Researcher: The target is a DUF721 domain-containing protein from Comamonadaceae: MNRRQTPFTLQQAADESPTLAGLMARARDADLRLKAVEDLIPAGMRAGIQAGPAEGSDWCLLVNGSAAAAKLRQLGPMLVTRLRARGWDVATIRIKVRGQPR

The starting minibinder is: SRLARLVRLLEELLAWQRRMPPRLRAWYGPGPDDPDPEETRRRYRRIVREANRAFREAKGEILRQIAEEIERLRQ

Predicted complex (target, then binder):
């Protein structure tokens, strides 16, 4: 059965909306990057880490609290090496701290 | 079936719509050390507005196709 309409996947609905397609692609890319490096991150830290967006060769990781950020920065070179080995064009991982009580 | 596929697409879109607002706030909202938080918030609000519009349009299209398929099946 062939309707004039395109195939019925969410990707197709998003293809008609550059905004939605871009957001979905960016979110999926962020999630894939985090999955590619999660075994390099200590298990106790993983729940507090959220994948952020990529901008050029910079990739952002979001964390709760400056202590976790400091530990994650120490891992940065290893994460970059893994991501590059998997095919991503990553030069730097930037750590963004989400709201922290004082 | 086509109806089942359309319903699955709607469910996926609604899941994205539910998850996206907190992600956009985390990604593009101002952080504690933002040098120009009002500029950042203006950009963030624009991104959210555009995203909300895009979700509404995609949802409307899927719902329209669901209605068309239901009507076709009732004939």
């Amino acid at each position: 059965m062939n309707r004039r309409q395109t195939p019925f996947t969410l990707q197709q609905a998003a293809d008609e909306s550059p905004t939605l397609a871009g957001l979905m692609a960016r979110a999926r890319d962020a999630d894939l990057r985090l999955k590619a490096v999660e075994d390099l991150i200590p298990a106790g830290m993983r729940a507090g880490i959220q994948a952020g967006p990529a901008e050029g060769s910079d990739w952002c990781l979001l964390v709760n609290g400056s202590a976790a950020a400091a530990k994650l920065r120490q891992l940065g070179p290893m994460l970059v090496t893994r991501l590059r080995a998997r095919g991503w064009d990553v030069a730097t991982i930037r750590i963004k701290v989400r709201g922290q009580p004082r | 079936s086509r109806l089942a596929r359309l319903v699955r697409l709607l469910e996926e879109l609604l899941a994205w719509q539910r998850r996206m607002p907190p992600r956009l706030r985390a990604w593009y909202g101002p952080g504690p050390d933002d040098p120009d938080p009002e500029e950042t918030r203006r950009r963030y609000r624009r991104i959210v507005r555009e995203a909300n519009r895009a979700f509404r349009e995609a949802k409307g299209e899927i719902l329209r196709q669901i209605a068309e398929e239901i009507e076709r099946l009732r004939q």

All structures and binding changes here are computed predictions, not laboratory measurements.

What does Glu12Met/Gly29Asp do to the binder?

Modeller: It is predicted to destabilize the complex greatly. Position 12 still grazes target Leu10, and position 29 keeps its backbone hydrogen bond to target Lys96. Binder Trp16 shifts from target Ala27 to Leu20 and Leu23, but the contacts do not clearly explain the loss.

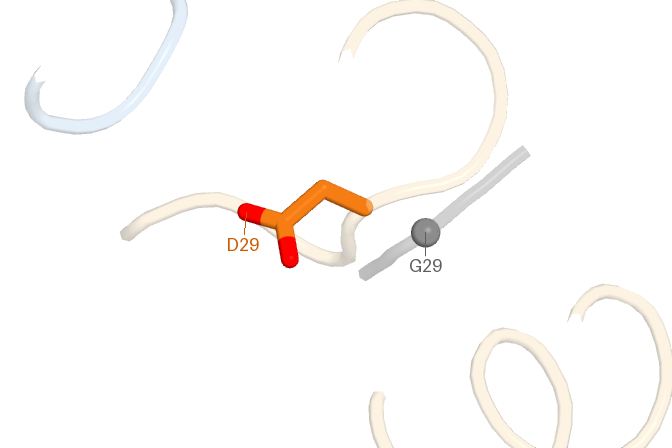
Gly29Asp, with the old side chain gray and the new orange; target residues, blue in close-ups, are too distant to appear. Here and below, any dashes link polar atoms that lie close in one sampled model; some don't hold up in repeat predictions, and the text doesn't count them.

Researcher: What about Arg2Gln/Ala26Leu/Tyr28Gln/Arg72Glu?

Modeller: Affinity is expected to fall sharply. The variant has no reliable placement, so its contacts are unknown. Replacing Tyr28, which hydrogen-bonds to target Arg26, or enlarging Ala26 may contribute.

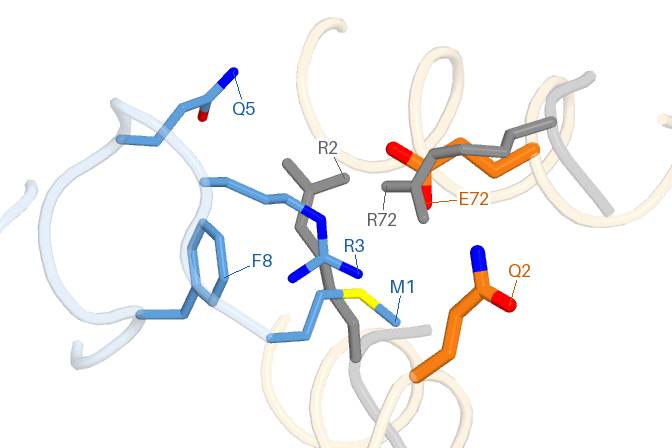
Arg2Gln and Arg72Glu with target Met1, Arg3, Gln5 and Phe8.

Researcher: And Ala26Ser/Gly31Asp/Glu50Arg/Gln65Met?

Modeller: Strong destabilization is predicted, with no dependable binding mode. Of the original residues, only Ala26 makes a firm contact, through its backbone to target Lys96. No single mutation can be blamed.

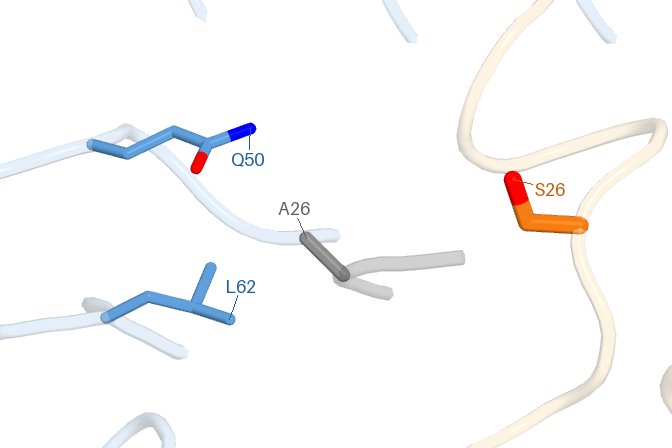
Ala26Ser with target Gln50 and Leu62.

Researcher: How does Leu6Phe/Leu9Trp/Arg23His/Gln65Glu fare?

Modeller: It is expected to reduce affinity greatly, and its placement is uncertain. Tryptophan may be too bulky where Leu9 fits against target Thr9 and Leu10, though the arginine pairing with target Asp31 also goes.

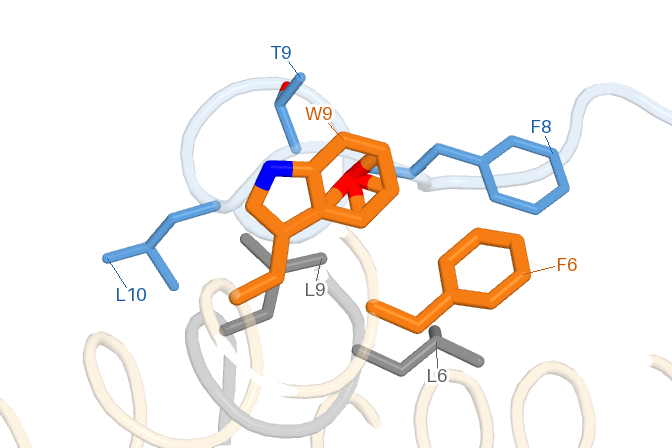
Leu9Trp and Leu6Phe with target Phe8, Thr9 and Leu10.

Researcher: What happens with Arg5Leu/Phe55Tyr?

Modeller: The complex is predicted to be much less stable. Leu5 removes a positive charge near target Arg3 but loses the contact with target Phe8. Tyr55 still meets target Leu20, where its hydroxyl may suit the nonpolar surface poorly.

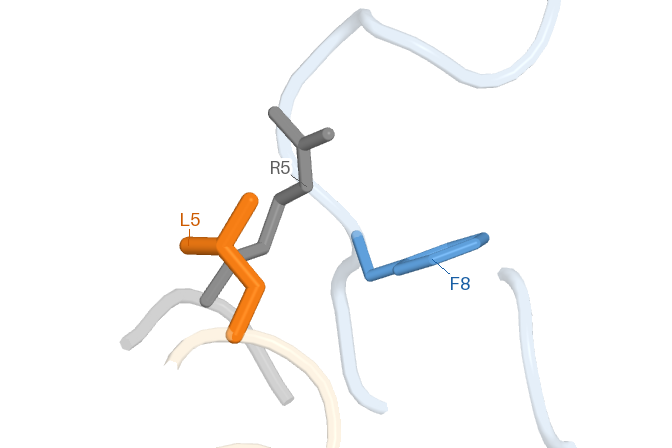
Arg5Leu with target Phe8.

Researcher: And Leu6Met/Leu9Phe/Glu12His/Ala58Gly?

Modeller: A large drop in affinity is expected, without a trustworthy bound structure. An aromatic ring at position 9 could crowd target Thr9 and Leu10, while glycine could loosen the binder's second helix.

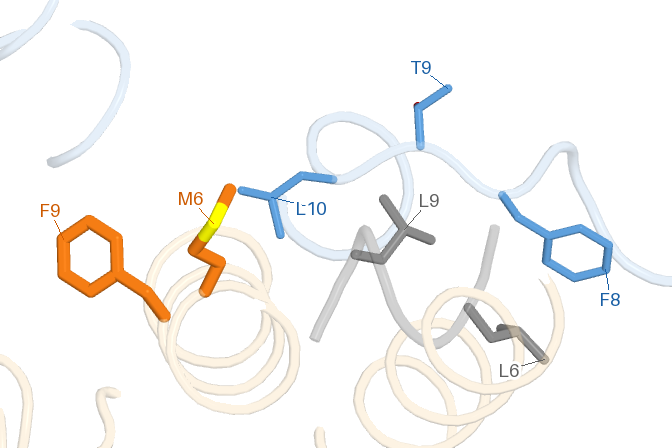
Leu9Phe and Leu6Met with target Phe8, Thr9 and Leu10.

Researcher: What does Arg5Trp/Ala26Val do?

Modeller: It is predicted to destabilize the complex. Trp5 loses target Phe8. Val26 reaches target Gln50, Leu62 and Arg98, but binder positions 26 and 27 lose their backbone hydrogen bonds to target Lys96. The added packing apparently fails to compensate.

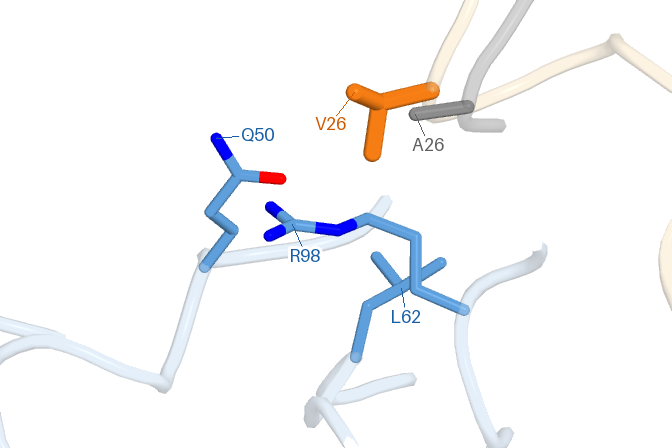
Ala26Val with target Gln50, Leu62 and Arg98.

Researcher: How about Phe55Ile/Arg72Gln?

Modeller: Reduced affinity is expected. The shorter, branched Ile55 only skims target Leu20, where the ring sat snugly, and Gln72 loses a faint contact with target Met1. Binder Trp27 and Gly29 also lose their backbone bonds to target Lys96.

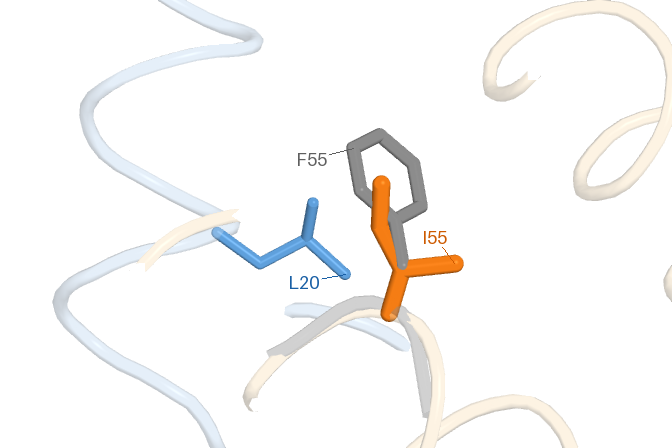
Phe55Ile with target Leu20.

Researcher: And Glu12Asn/Arg23His?

Modeller: This pair is predicted to destabilize the complex severely. Asn12 still brushes target Leu10, but His23 abandons target Ala27 and the Asp31 salt bridge for glancing contacts with target Gln50 and Leu62. The binder shifts and its Trp27 leaves target Ala30, so the cost may lie in the wider rearrangement.

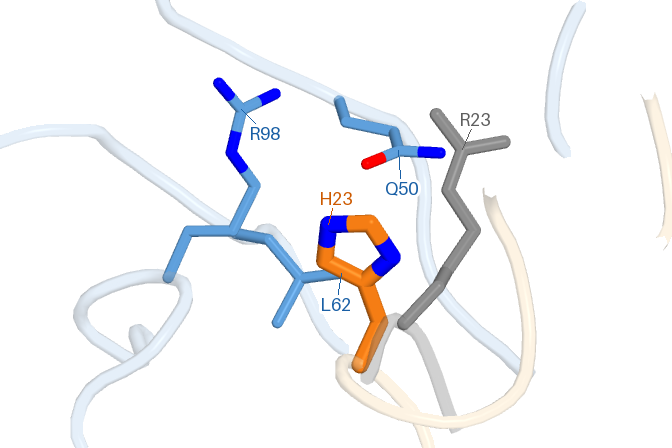
Arg23His with target Gln50, Leu62 and Arg98.

Researcher: What comes of Arg23Leu/Ala26Gln/Trp27Tyr/Ala58Val?

Modeller: Expected affinity falls steeply, and no credible arrangement emerges. Trp27 normally lies against target Arg26, Ala27, Ala30, Gly52 and Pro53, and hydrogen-bonds to the target's Ala51 backbone. Tyrosine probably cannot reproduce that fit, although its effect is not isolated.

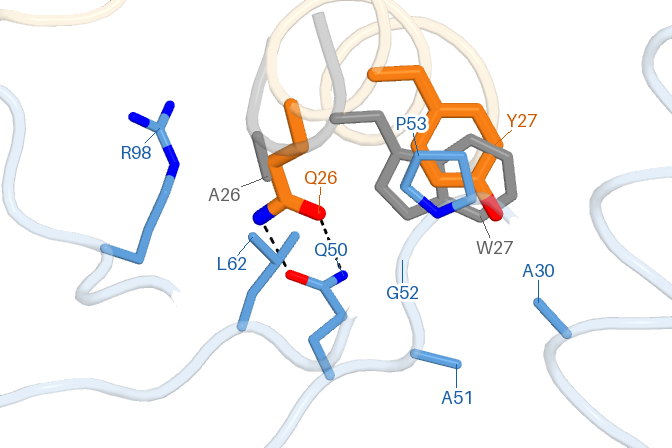
Trp27Tyr and Ala26Gln with target Ala30, Gln50, Ala51, Gly52 and Pro53.

Researcher: What about Arg2Tyr/Glu12Asp?

Modeller: It is predicted to stabilize the complex and becomes the incumbent, so both mutations carry forward. Arg2 had no steady partner, whereas Tyr2 rests against target Arg3 and Phe8, plausibly because a neutral ring suits both cationic and aromatic neighbours. Asp12 sits more firmly against target Leu10, while binder Leu9 gains target Ala13 and binder Trp16 gains target Leu23. Either mutation could be responsible.

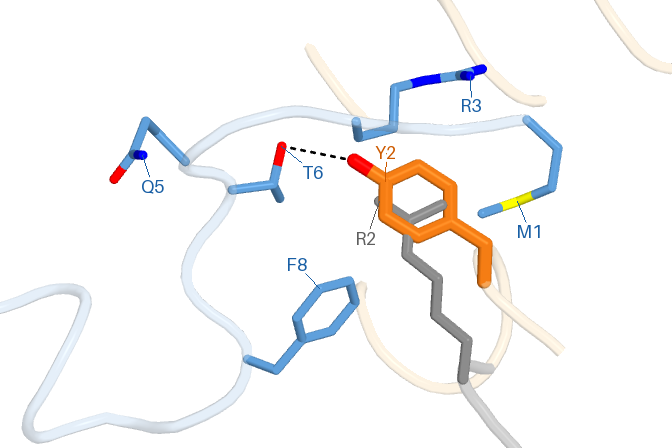
Arg2Tyr with target Met1, Arg3, Gln5, Thr6 and Phe8.

Researcher: On that incumbent, what does Gly31Ser/Ala51Leu do?

Modeller: It is expected to reduce affinity sharply. Ser31 remains a marginal contact. Leu51 presses against target Leu23, which alanine only grazed, but binder Ala54 loses target Thr19. The larger side chain may wedge the helices apart.

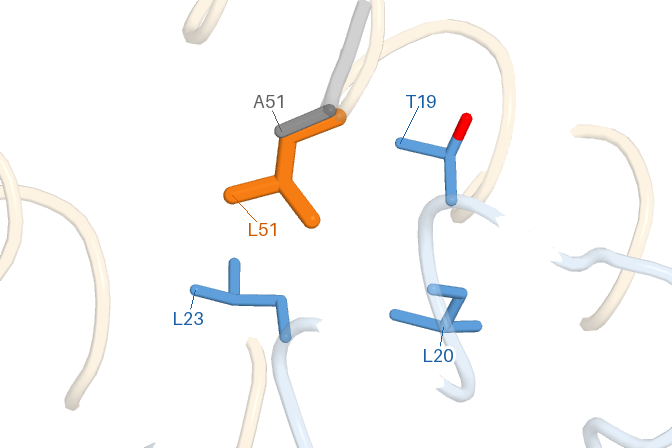
Ala51Leu with target Thr19, Leu20 and Leu23.

Researcher: And Tyr28Asn/Ala54Asp?

Modeller: The prediction is a far less stable complex, with unresolved geometry. Tyr28 makes only light contacts in the incumbent, but Ala54 nestles against target Thr19 and Leu20, where burying a carboxylate would probably be costly.

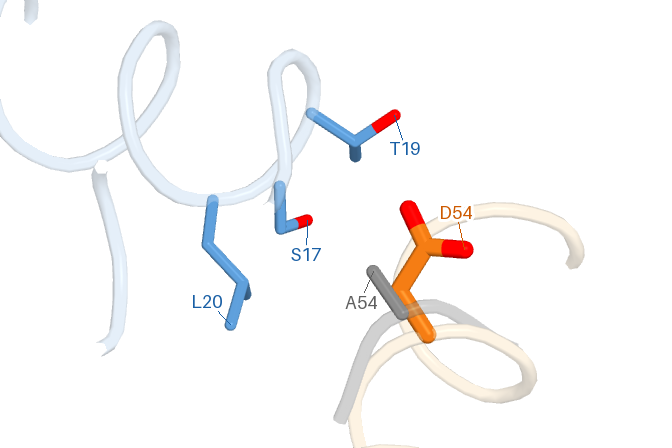
Ala54Asp with target Ser17, Thr19 and Leu20.

Researcher: How does Trp16Phe/Arg23Gln compare?

Modeller: Predicted affinity is essentially unchanged, and the incumbent stays. Phe16 keeps target Leu10, Leu23 and Met24, suggesting a smaller ring suffices. Gln23 loses the salt bridge to target Asp31, which therefore looks dispensable here, perhaps offset by binder Met20 reaching target Leu23.

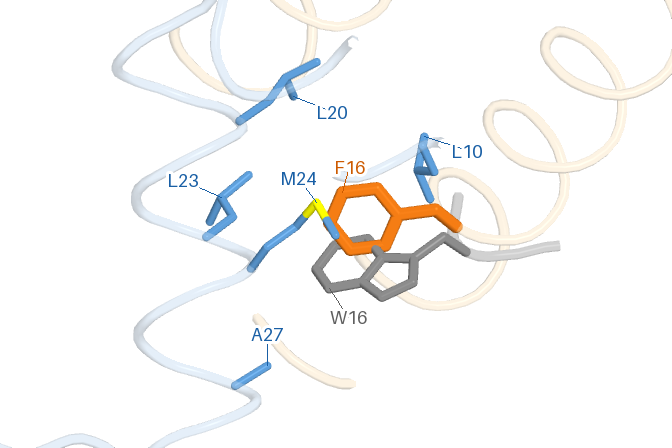
Trp16Phe with target Leu10, Leu20, Leu23, Met24 and Ala27.

Researcher: What about Arg43Tyr/Gln65Leu?

Modeller: It is predicted to destabilize the complex heavily, and the binder cannot be placed reliably. Gln65 has no steady partner, so removing the salt bridge from Arg43 to target Glu55 is the likelier cause.

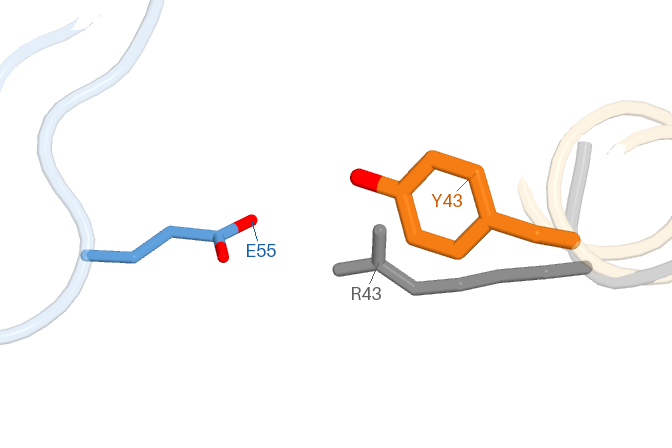
Arg43Tyr with target Glu55.

Researcher: And Leu9Thr/Tyr28Lys/Ala54Gly/Ala58Ser?

Modeller: Much lower affinity is expected, with no clear binding mode. Thr9 offers less nonpolar surface to target Leu10 and Ala13, and Gly54 lacks the methyl that meets target Thr19 and Leu20. Both could matter, as could the accompanying mutations.

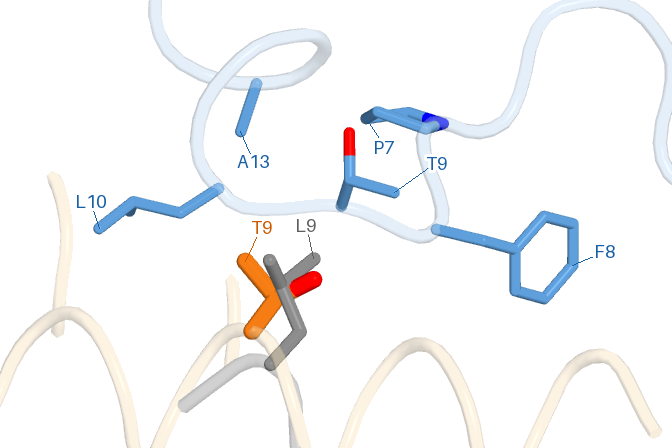
Leu9Thr with target Pro7, Phe8, Thr9, Leu10 and Ala13.

Researcher: What happens with Gly31Ser/Glu50Arg/Glu61Arg/Gln65Arg?

Modeller: This variant is expected to enhance affinity and becomes the incumbent. These positions previously made little or no contact. Now Ser31 lies against target Lys96, Arg50 hydrogen-bonds to target Thr19, Arg61 forms a salt bridge with target Glu16, and Arg65 meets target Thr6. Arginine's reach and charge plausibly suit this polar edge. Gly31Ser and Glu50Arg also appear in rejected variants, so the credit belongs to the combination.

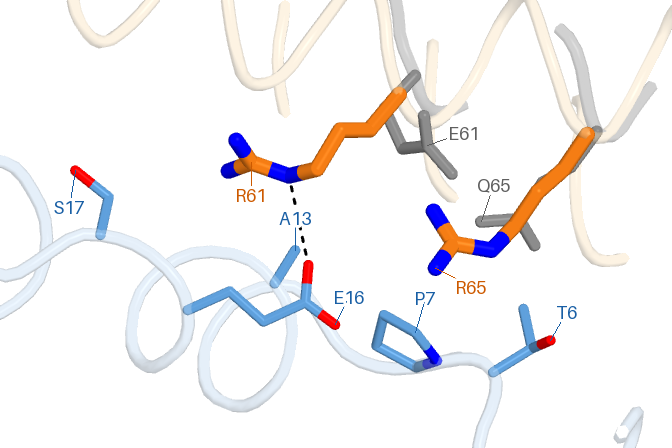
Gln65Arg and Glu61Arg with target Thr6, Pro7, Ala13, Glu16 and Ser17.

Researcher: From there, what does Arg5Ser/Pro32Glu do?

Modeller: It is predicted to destabilize the complex. Ser5 loses target Phe8, while position 32 trades a faint contact with target Val97 for one with Gln100. Binder Tyr2 also loses its hydrogen bond to target Thr6, and binder Glu69 its salt bridge to target Arg3, suggesting a looser hold on the target's N-terminal segment.

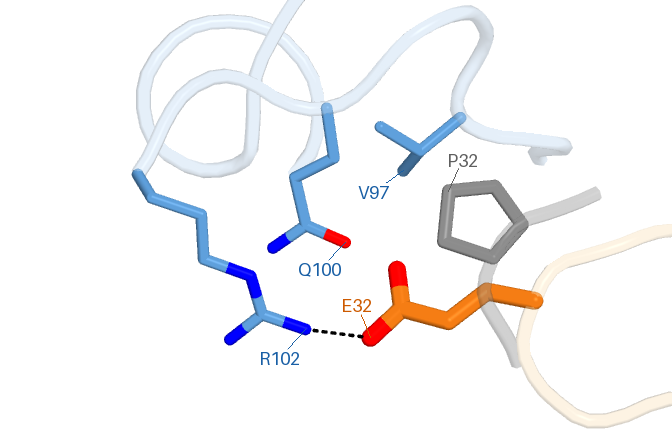
Pro32Glu with target Val97, Gln100 and Arg102.

Researcher: Which design is best overall?

Modeller: The incumbent, Arg2Tyr/Glu12Asp/Gly31Ser/Glu50Arg/Glu61Arg/Gln65Arg, is predicted to form a far more stable complex than the starting design: SYLARLVRLLEDLLAWQRRMPPRLRAWYGPSPDDPDPEETRRRYRRIVRRANRAFREAKGRILRRIAEEIERLRQ

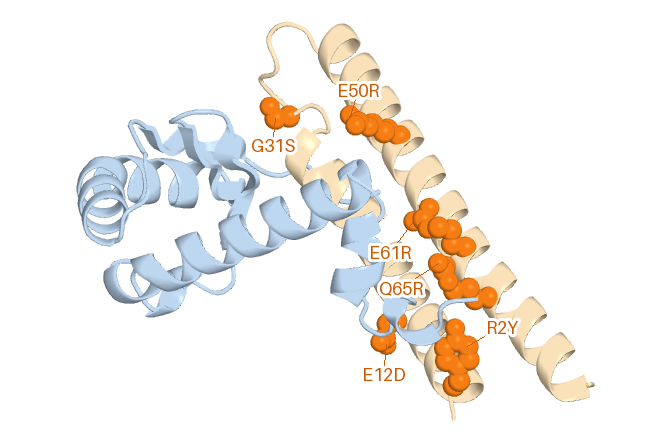
The final complex, with the target pale blue, the binder pale orange and the mutated side chains as orange spheres.

Researcher: What does this target want from a binder?

Modeller: The predictions favor a nonpolar core, though grouped mutations leave individual roles inferred. Binder Leu9, Leu13 and an aromatic residue at 16 cover the target surface around Leu10, Ala13 and Met24. Small Ala54 and aromatic Phe55 on the binder meet target Leu20. Binder Trp27 fits between the target's helix and strand, and binder positions 26, 27 and 29 make backbone hydrogen bonds to target Lys96.

Around that core, they favor binder Tyr2 and Arg5 against target Phe8, arginines at 43 and 61 facing target Glu55 and Glu16, and arginines at 50 and 65 reaching target Thr19 and Thr6. They argue against replacing binder Arg5 or Leu9, enlarging positions 26 or 51, putting charge at 54, and introducing glycine into the second helix.